The target is the minor tail protein.

Target sequence: MPNPQPWLLTYPGEDLVFGSVESGYVFTAAPDLGAREIEHEDERRPRGDGSSFGQDYVGGRTITFELDVNGVDQAATEAKLAALSRAWRADVVRSTPGATAALISHNGRVAYGRPRRFASNDDLAPQGISTVVADFATADDQWYGAIEQGVTVSLVPAPSGGLLAPLAAPLSTTLSSDRSQGIRIGGETPTWPVFEIQGPITNPVVELVGALRMEFRLTLAYDQTLVVDSRPWARSILRNGASVAGAITRTSTRLAHAALDPGAYEFVLRGTANSGNPSATIRWREAYMTP

Starting binder sequence: GRYEVIDRMKKGSKEPEFSYNYPENLDELRDVLLEAMSGDPLKIREALLKVVKILKEYGLKLDGPDISNINGEITVKLSVREV

The predicted pose of the binder on its target:
């Protein structure tokens, strides 16, 4: 058996490395990545054979791990098993609505979800070996890149003759990336952006031209940040941690529809500010179908 | 530039408050984090595994890495907790 590359389970209070000989939690089989859950609205035809297909809805996966727990003796094996069992309880995650653990694969990609089933078999414990079956339920069917990408833009100035300003800006040696509105989203599948809007600003709008527009009816002070999280497990609109979900306008892109295909986009912040340096940051992780 | 921040959540604290100055006994950690700033996903993963191992020697746990590339500037933030 080749020496397997370890995986990492993390959440507040936990950093469990497993799946390698060095970790003491050794894979006895390759992790089972599971099948995506698909819910359907198919209807049986009332007067004929077959069914009509409705819209499918995609859920997460259950990833299953089979492990031997190897200590140097029985006491060490029991301690490692207790640590693994404690990591899989994940009480801090389970007790918080919307909270997830992060599961980092051998390739450095991340699945968000929760540890669920944990079962151990101690038949060989006197020989220093315990076997475990443990699973992880993902929040969606995608894997995410290890690095959070982001771009920050300033409030767009009012036009002042338009045609001259764009020509002068591209020719200047002071052209900076913070004046560039272009972003490139990589990966294989649509990703869920998170927006951070820093006051002072009234009625901010964030836009990916042609793809997404969100407008908010509120005022942010200089020390206030609006965080708009579109991720299915975390959807929220928070001003300094307090929900302001009612502030998004009815014509805005809904959070459930905010996923962005890989591609190039122009990111823009609009709104009204009398002073200060308001800004917006879009954050994302590139999304993939495989670990 | 690039920034390294190591936070540690003390018992009873609601937010991570503390960053190490780079004491000599944690110089190995700094070198590992510099490798993560390459932006290569596999090197980042290897660095995180090394961080967990190093922190364990000091009775610490990695509480959640936050690796970002904002406007081309890579930041590695480690939240660290006493066990």
């Amino acid at each position: 058996m080749p020496n397997p590359q370890p995986w990492l389970l993390t959440y507040p209070g936990e950093d469990l490395v497993f799946g390698s000989v060095e970790s003491g939690y050794v894979f006895t089989a390759a992790p089972d990545l599971g099948a995506r859950e698909i819910e359907h609205e198919d209807e049986r035809r009332p007067r004929g054979d077959g069914s009509s297909f409705g819209q499918d809805y995609v859920g997460g996966r259950t990833i299953t791990f089979e492990l031997d727990v190897n200590g140097v003796d029985q006491a060490a094996t029991e301690a490692k098993l207790a640590a693994l069992s404690r990591a899989w309880r994940a009480d801090v995650v389970r007790s918080t609505p919307g909270a997830t653990a992060a599961l980092i694969s051998h390739n450095g990609r991340v699945a968000y979800g929760r540890p669920r089933r944990f079962a151990s078999n101690d038949d060989l414990a006197p020989q220093g070996i315990s076997t475990v079956v443990a699973d992880f339920a993902t929040a969606d069917d995608q894997w995410y890149g290890a690095i959070e990408q982001g771009v920050t833009v300033s409030l767009v100035p009012a036009p002042s003759g338009g045609l001259l300003a764009p020509l002068a800006a591209p020719l200047s040696t002071t052209l900076s990336s913070d004046r560039s509105q272009g972003i490139r989203i990589g990966g294989e599948t649509p990703t869920w952006p998170v927006f951070e809007i820093q006051g002072p600003i009234t009625n901010p709008v964030v836009e990916l031209v042609g793809a997404l527009r969100m407008e908010f009816r509120l005022t942010l002070a200089y020390d206030q940040t609006l965080v708009v999280d579109s991720r299915p497990w975390a959807r929220s609109i928070l001003r300094n941690g307090a929900s302001v979900a009612g502030a998004i306008t009815r014509t805005s892109t809904r959070l459930a529809h905010a996923a962005l295909d890989p591609g190039a986009y122009e990111f823009v912040l609009r709104g009204t500010a009398n002073s200060g340096n308001p800004s917006a940051t879009i954050r994302w992780r590139e999304a993939y179908m495989t670990p | 530039g690039r920034y390294e921040v190591i936070d540690r959540m003390k018992k009873g604290s609601k937010e991570p408050e503390f960053s190490y100055n780079y004491p000599e006994n944690l110089d190995e950690l700094r070198d590992v984090l510099l490798e993560a700033m390459s932006g290569d996903p596999l090197k980042i993963r290897e660095a995180l595994l090394k961080v967990v191992k190093i922190l364990k020697e000091y009775g610490l746990k990695l509480d959640g890495p936050d690796i970002s590339n904002i406007n081309g500037e890579i930041t590695v933030k480690l939240s660290v907790r006493e066990v």

All structures and outcomes here are computed predictions, and none has been tested experimentally.

The first mutant changes binder K to E at position 61 and D to R at position 63, and is predicted to bind far worse than the reference, the best design so far. In the binder's third strand, K61 forms a salt bridge with target E14, while D63 hydrogen-bonds to the backbone of target G13. The mutant has no reliable pose, but a glutamate facing target E14 and D15 would plausibly be repelled.

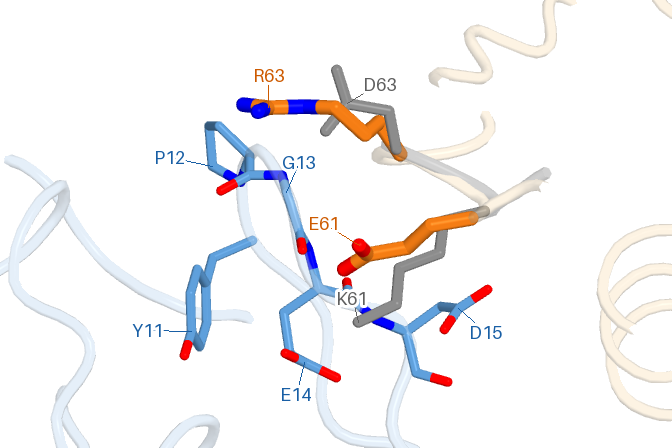
K to E at position 61 and D to R at position 63, overlaid on the earlier pose near target G13, E14 and D15, with old side chains gray, new ones orange and target residues blue. The close-ups each come from a single predicted structure, whose polar contacts are dashed; a bond that most other predictions lack is treated as absent in the text.

With L to Q at position 42, D to L at position 63 and N to R at position 69, the modelled interaction loses strength. Q42, in the second helix, only grazes target N107, and R69 keeps its backbone pairing but drops the hydrogen bond to target Q149. Leucine at 63 cannot make the side-chain hydrogen bond to target G13, which may contribute.

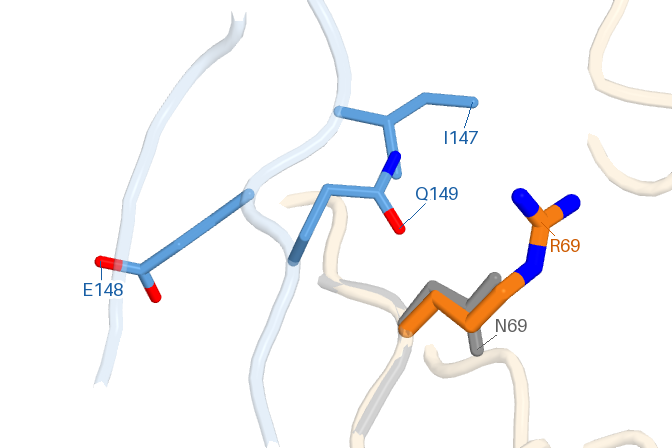
N to R at position 69, with target I147, E148 and Q149.

R to M at position 45 with N to D at position 71 is predicted to favor complex formation, and this mutant becomes the reference. In the second helix, R45 hydrogen-bonds to the backbone of target P6, S105 and H106, whereas M45 lies against W7 and H106. D71, in a loop, preserves the asparagine's contacts with target G150 to T152. I suspect a flexible nonpolar chain suits those aromatic rings, though the two mutations are not separated.

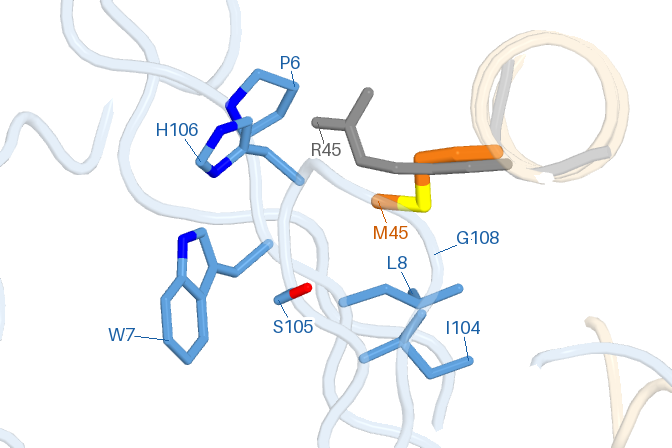
R to M at position 45, with target P6, W7, S105 and H106.

L to A at position 62 and N to P at position 69 presumably make the binder far inferior to the reference, and no dependable pose emerges. In the reference, L62 rests on target D15, and the N69 backbone pairs with target E148 and G150. Proline lacks the amide hydrogen this pairing needs, making it a likely culprit, although alanine also removes packing surface.

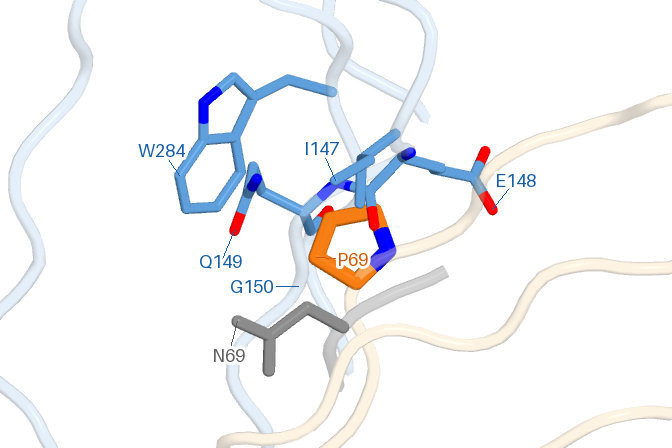
N to P at position 69, overlaid on the earlier pose beside target E148, Q149 and G150.

Changing G to Y at position 39, D to L at position 63 and D to V at position 71 makes predicted binding far worse. The loop tyrosine gains packing against target I147, but L63 again loses the bond to target G13, and V71 keeps only its backbone pairing with G150, giving up V151 and T152. Both aspartate sites appear to want a polar group.

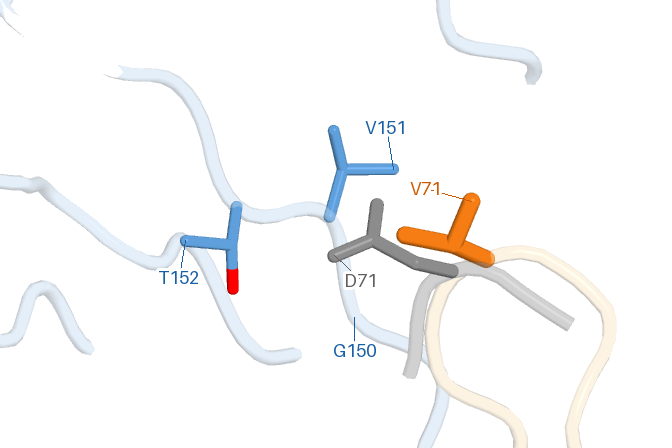
D to V at position 71, with target G150, V151 and T152.

The mutant with I to K at position 70 roughly keeps the reference's computed strength and is not carried forward. In the third strand, I70 lies against target G150 and R283. Lysine still touches R283, bringing like charges together. Elsewhere, binder K53 loses its salt bridge to target E22 and binder N69 regains its bond to target Q149, so the changes may offset each other.

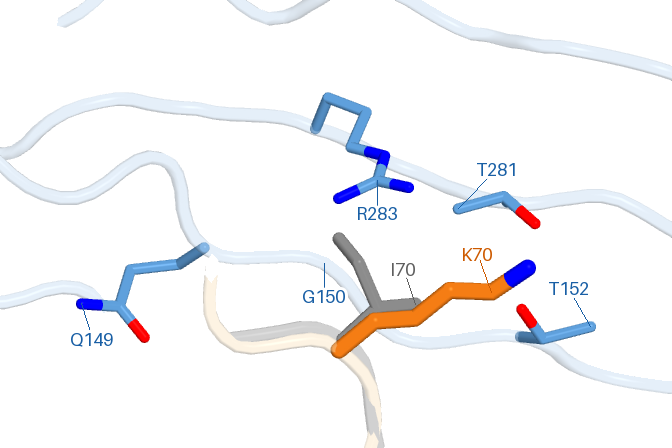
I to K at position 70, with target G150 and R283.

G to A at position 39 with L to H at position 49 seems, in the prediction, to strongly disfavor the complex. Alanine brushes target I147 as glycine does, and H49, in the second helix, meets target P6 and V17 as leucine does. These contacts hardly explain the drop. A polar ring may suit that nonpolar patch poorly, or the loop may need glycine's flexibility.

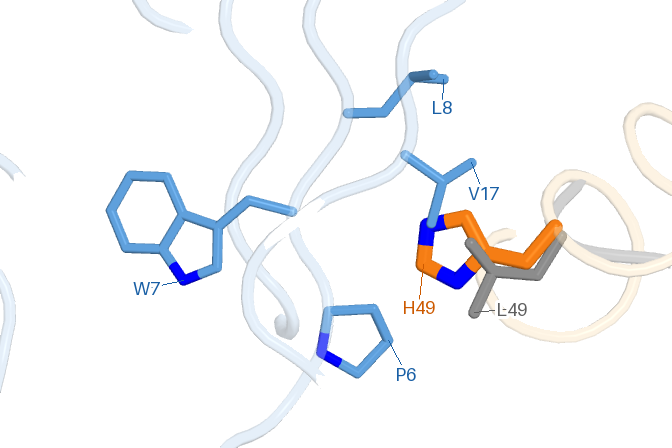
L to H at position 49, with target P6 and V17.

M to Q at position 37, L to Q at position 42 and R to S at position 81 give a binder expected to be superior, and it becomes the reference. Position 37, in the first helix, has no lasting target contact, and position 81, in the fourth strand, only skims target G13. Q42 replaces leucine's packing on target N107 with a hydrogen bond, a natural match between amides. The same glutamine made no such bond in the second mutant, so any benefit probably depends on context.

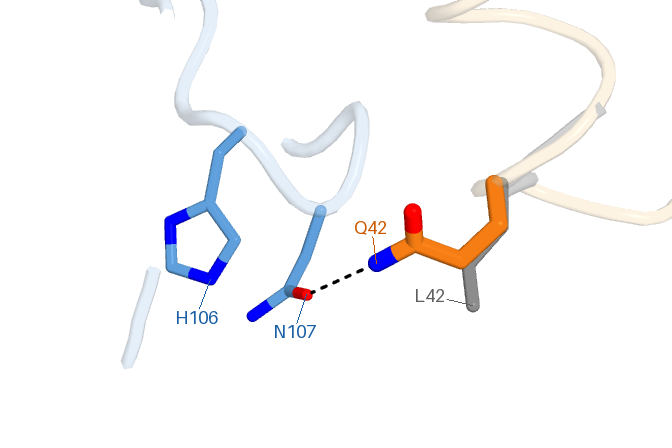
L to Q at position 42, with target H106 and N107.

M to Y at position 45, L to A at position 62 and P to V at position 65 together make the binder a far worse predicted partner. Tyrosine spreads over more of the target and hydrogen-bonds to the P6 backbone, but leaves W7. A62 retains its backbone bond to target D15 without the packing, and V65 loses proline's faint touch on target T10. The ring's wider reach apparently does not make up for what is lost.

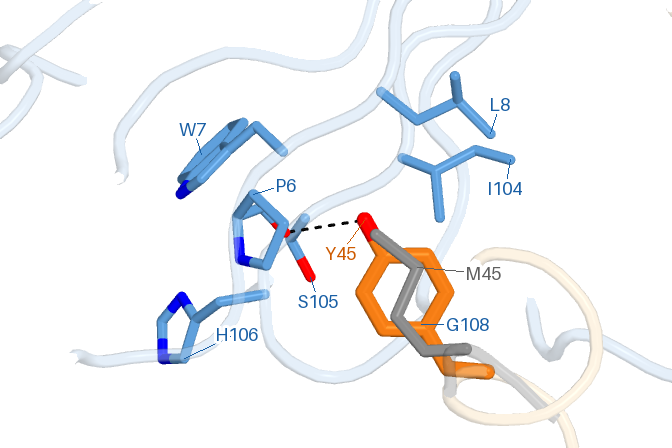
M to Y at position 45, with target P6, W7, I104 and H106.

With E to G at position 24 alone, the modelled interaction gains strength, and this mutant becomes the reference. Neither residue at this loop position keeps contact with the target. Elsewhere, binder M45, K61 and P65 gain packing against target G108, E14 and T10, respectively. The effect looks indirect, perhaps because glycine lets the loop relax and the binder settle.

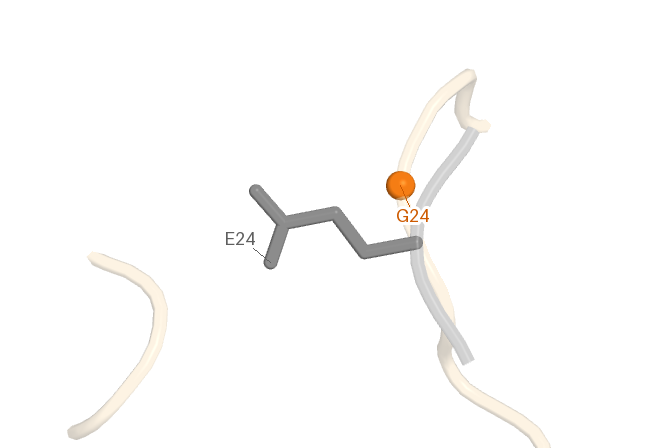
E to G at position 24, with no target residue near enough to draw.

V to A at position 52, D to N at position 63 and I to V at position 67 are predicted to disfavor the complex heavily. N63 and V67 preserve their predecessors' contacts, including the backbone pairing of 67 with target E148. In the second helix, however, A52 loses target V17 and scarcely reaches D15, while binder L48 comes away from target L8. Thinner helix packing is a plausible cause, though the lost charge at 63 could also matter.

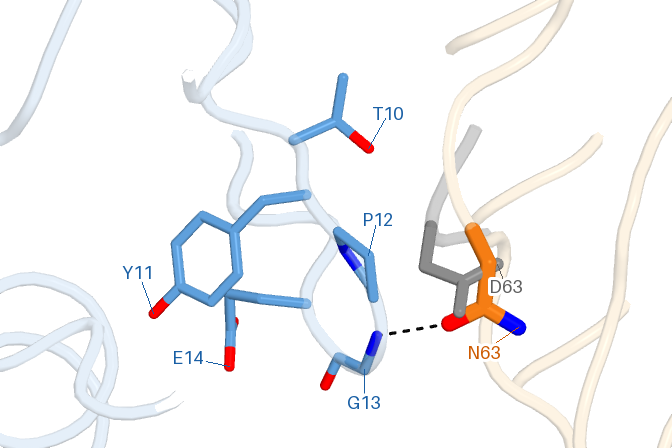
D to N at position 63, with target P12 and G13.

L to K at position 49, K to R at position 61 and L to I at position 62 presumably leave the binder far inferior. R61 keeps the salt bridge to target E14, and I62 keeps its hold on target D15. K49 loses target V17, and binder M45 loses target I104 and G108. As with histidine, a polar residue at 49 seems ill suited to this patch.

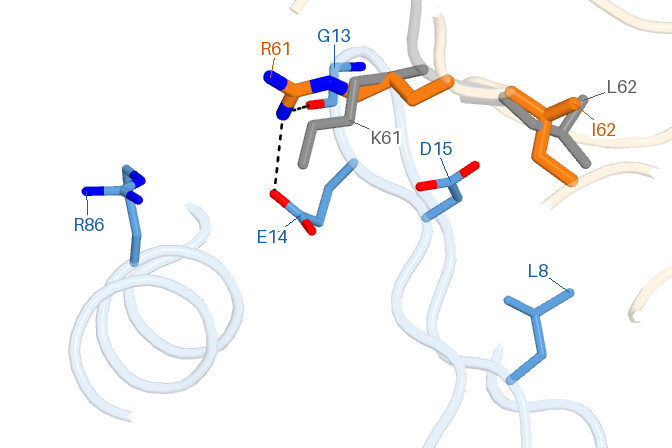
K to R at position 61 and L to I at position 62, with target G13, E14 and D15.

M to D at position 45, D to E at position 63 and I to K at position 70 make predicted binding far worse, leaving no trustworthy pose. The lysine was tolerated alone, which points toward the other two. Aspartate puts a short, charged chain where methionine covers target W7 and I104, and glutamate may be too long for the bond to target G13.

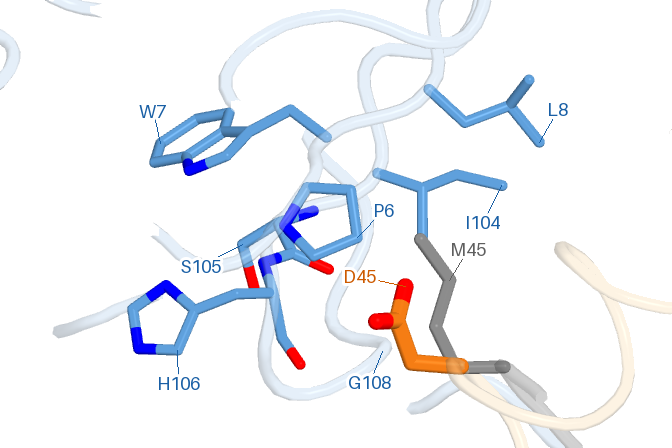
M to D at position 45, overlaid on the earlier pose among target W7, I104, H106 and G108.

The mutant with L to I at position 48 and L to I at position 62 loses computed strength against the reference. I48 largely withdraws from target L8, and I62 stays against target D15 but loses its backbone hydrogen bond. Since I62 kept that bond in an earlier mutant, branching near the backbone may matter in combination, or chiefly in the helix.

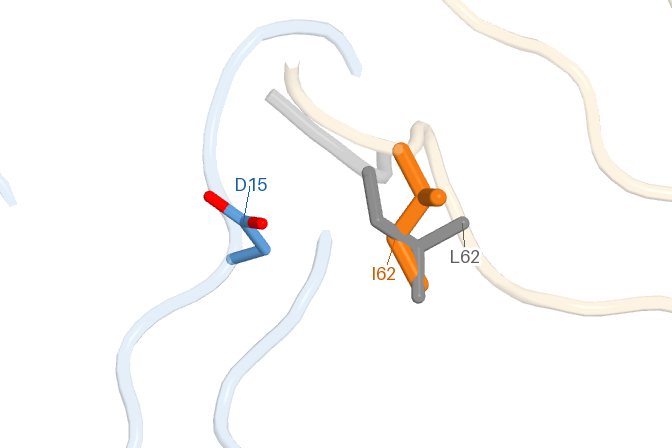
L to I at position 62, with target D15.

The best design overall carries G24, Q37, Q42, M45, D71 and S81. It is predicted to bind far better than the start, with a confidently modelled interface.

Final binder sequence: GRYEVIDRMKKGSKEPEFSYNYPGNLDELRDVLLEAQSGDPQKIMEALLKVVKILKEYGLKLDGPDISNIDGEITVKLSVSEV

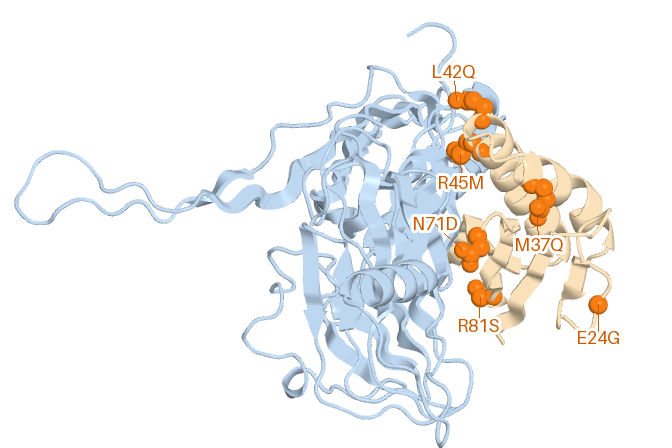
The final complex, with the target pale blue, the binder pale orange and side chains that differ from the start as orange spheres.

For this target, the predictions favor a nonpolar helix face beside a strand that hydrogen-bonds to the target's backbone, though most of the evidence comes from combined mutations. On the binder's helix, they favor I44 against target A146 and I147, a flexible M45 against W7, I104 and H106, L48 against L8, and L49 and V52 over V17. At the helix's polar margins, Q42 bonds to target N107 and K53 pairs with target E22.

Along the binder's strand, they favor a positive charge at 61 for target E14, leucine at 62 against D15, and aspartate at 63 for the G13 backbone. Binder 67, 69 and 71 should keep their backbone pairing with target E148 and G150, with a small polar side chain at 71 for T152. Position 70 tolerates lysine, and glycine is favored at 24, away from the interface.

They argue against proline at 69, acidic residues at 45 or 61, polar residues at 49, smaller or differently branched side chains at 48, 52 and 62, and replacing D63.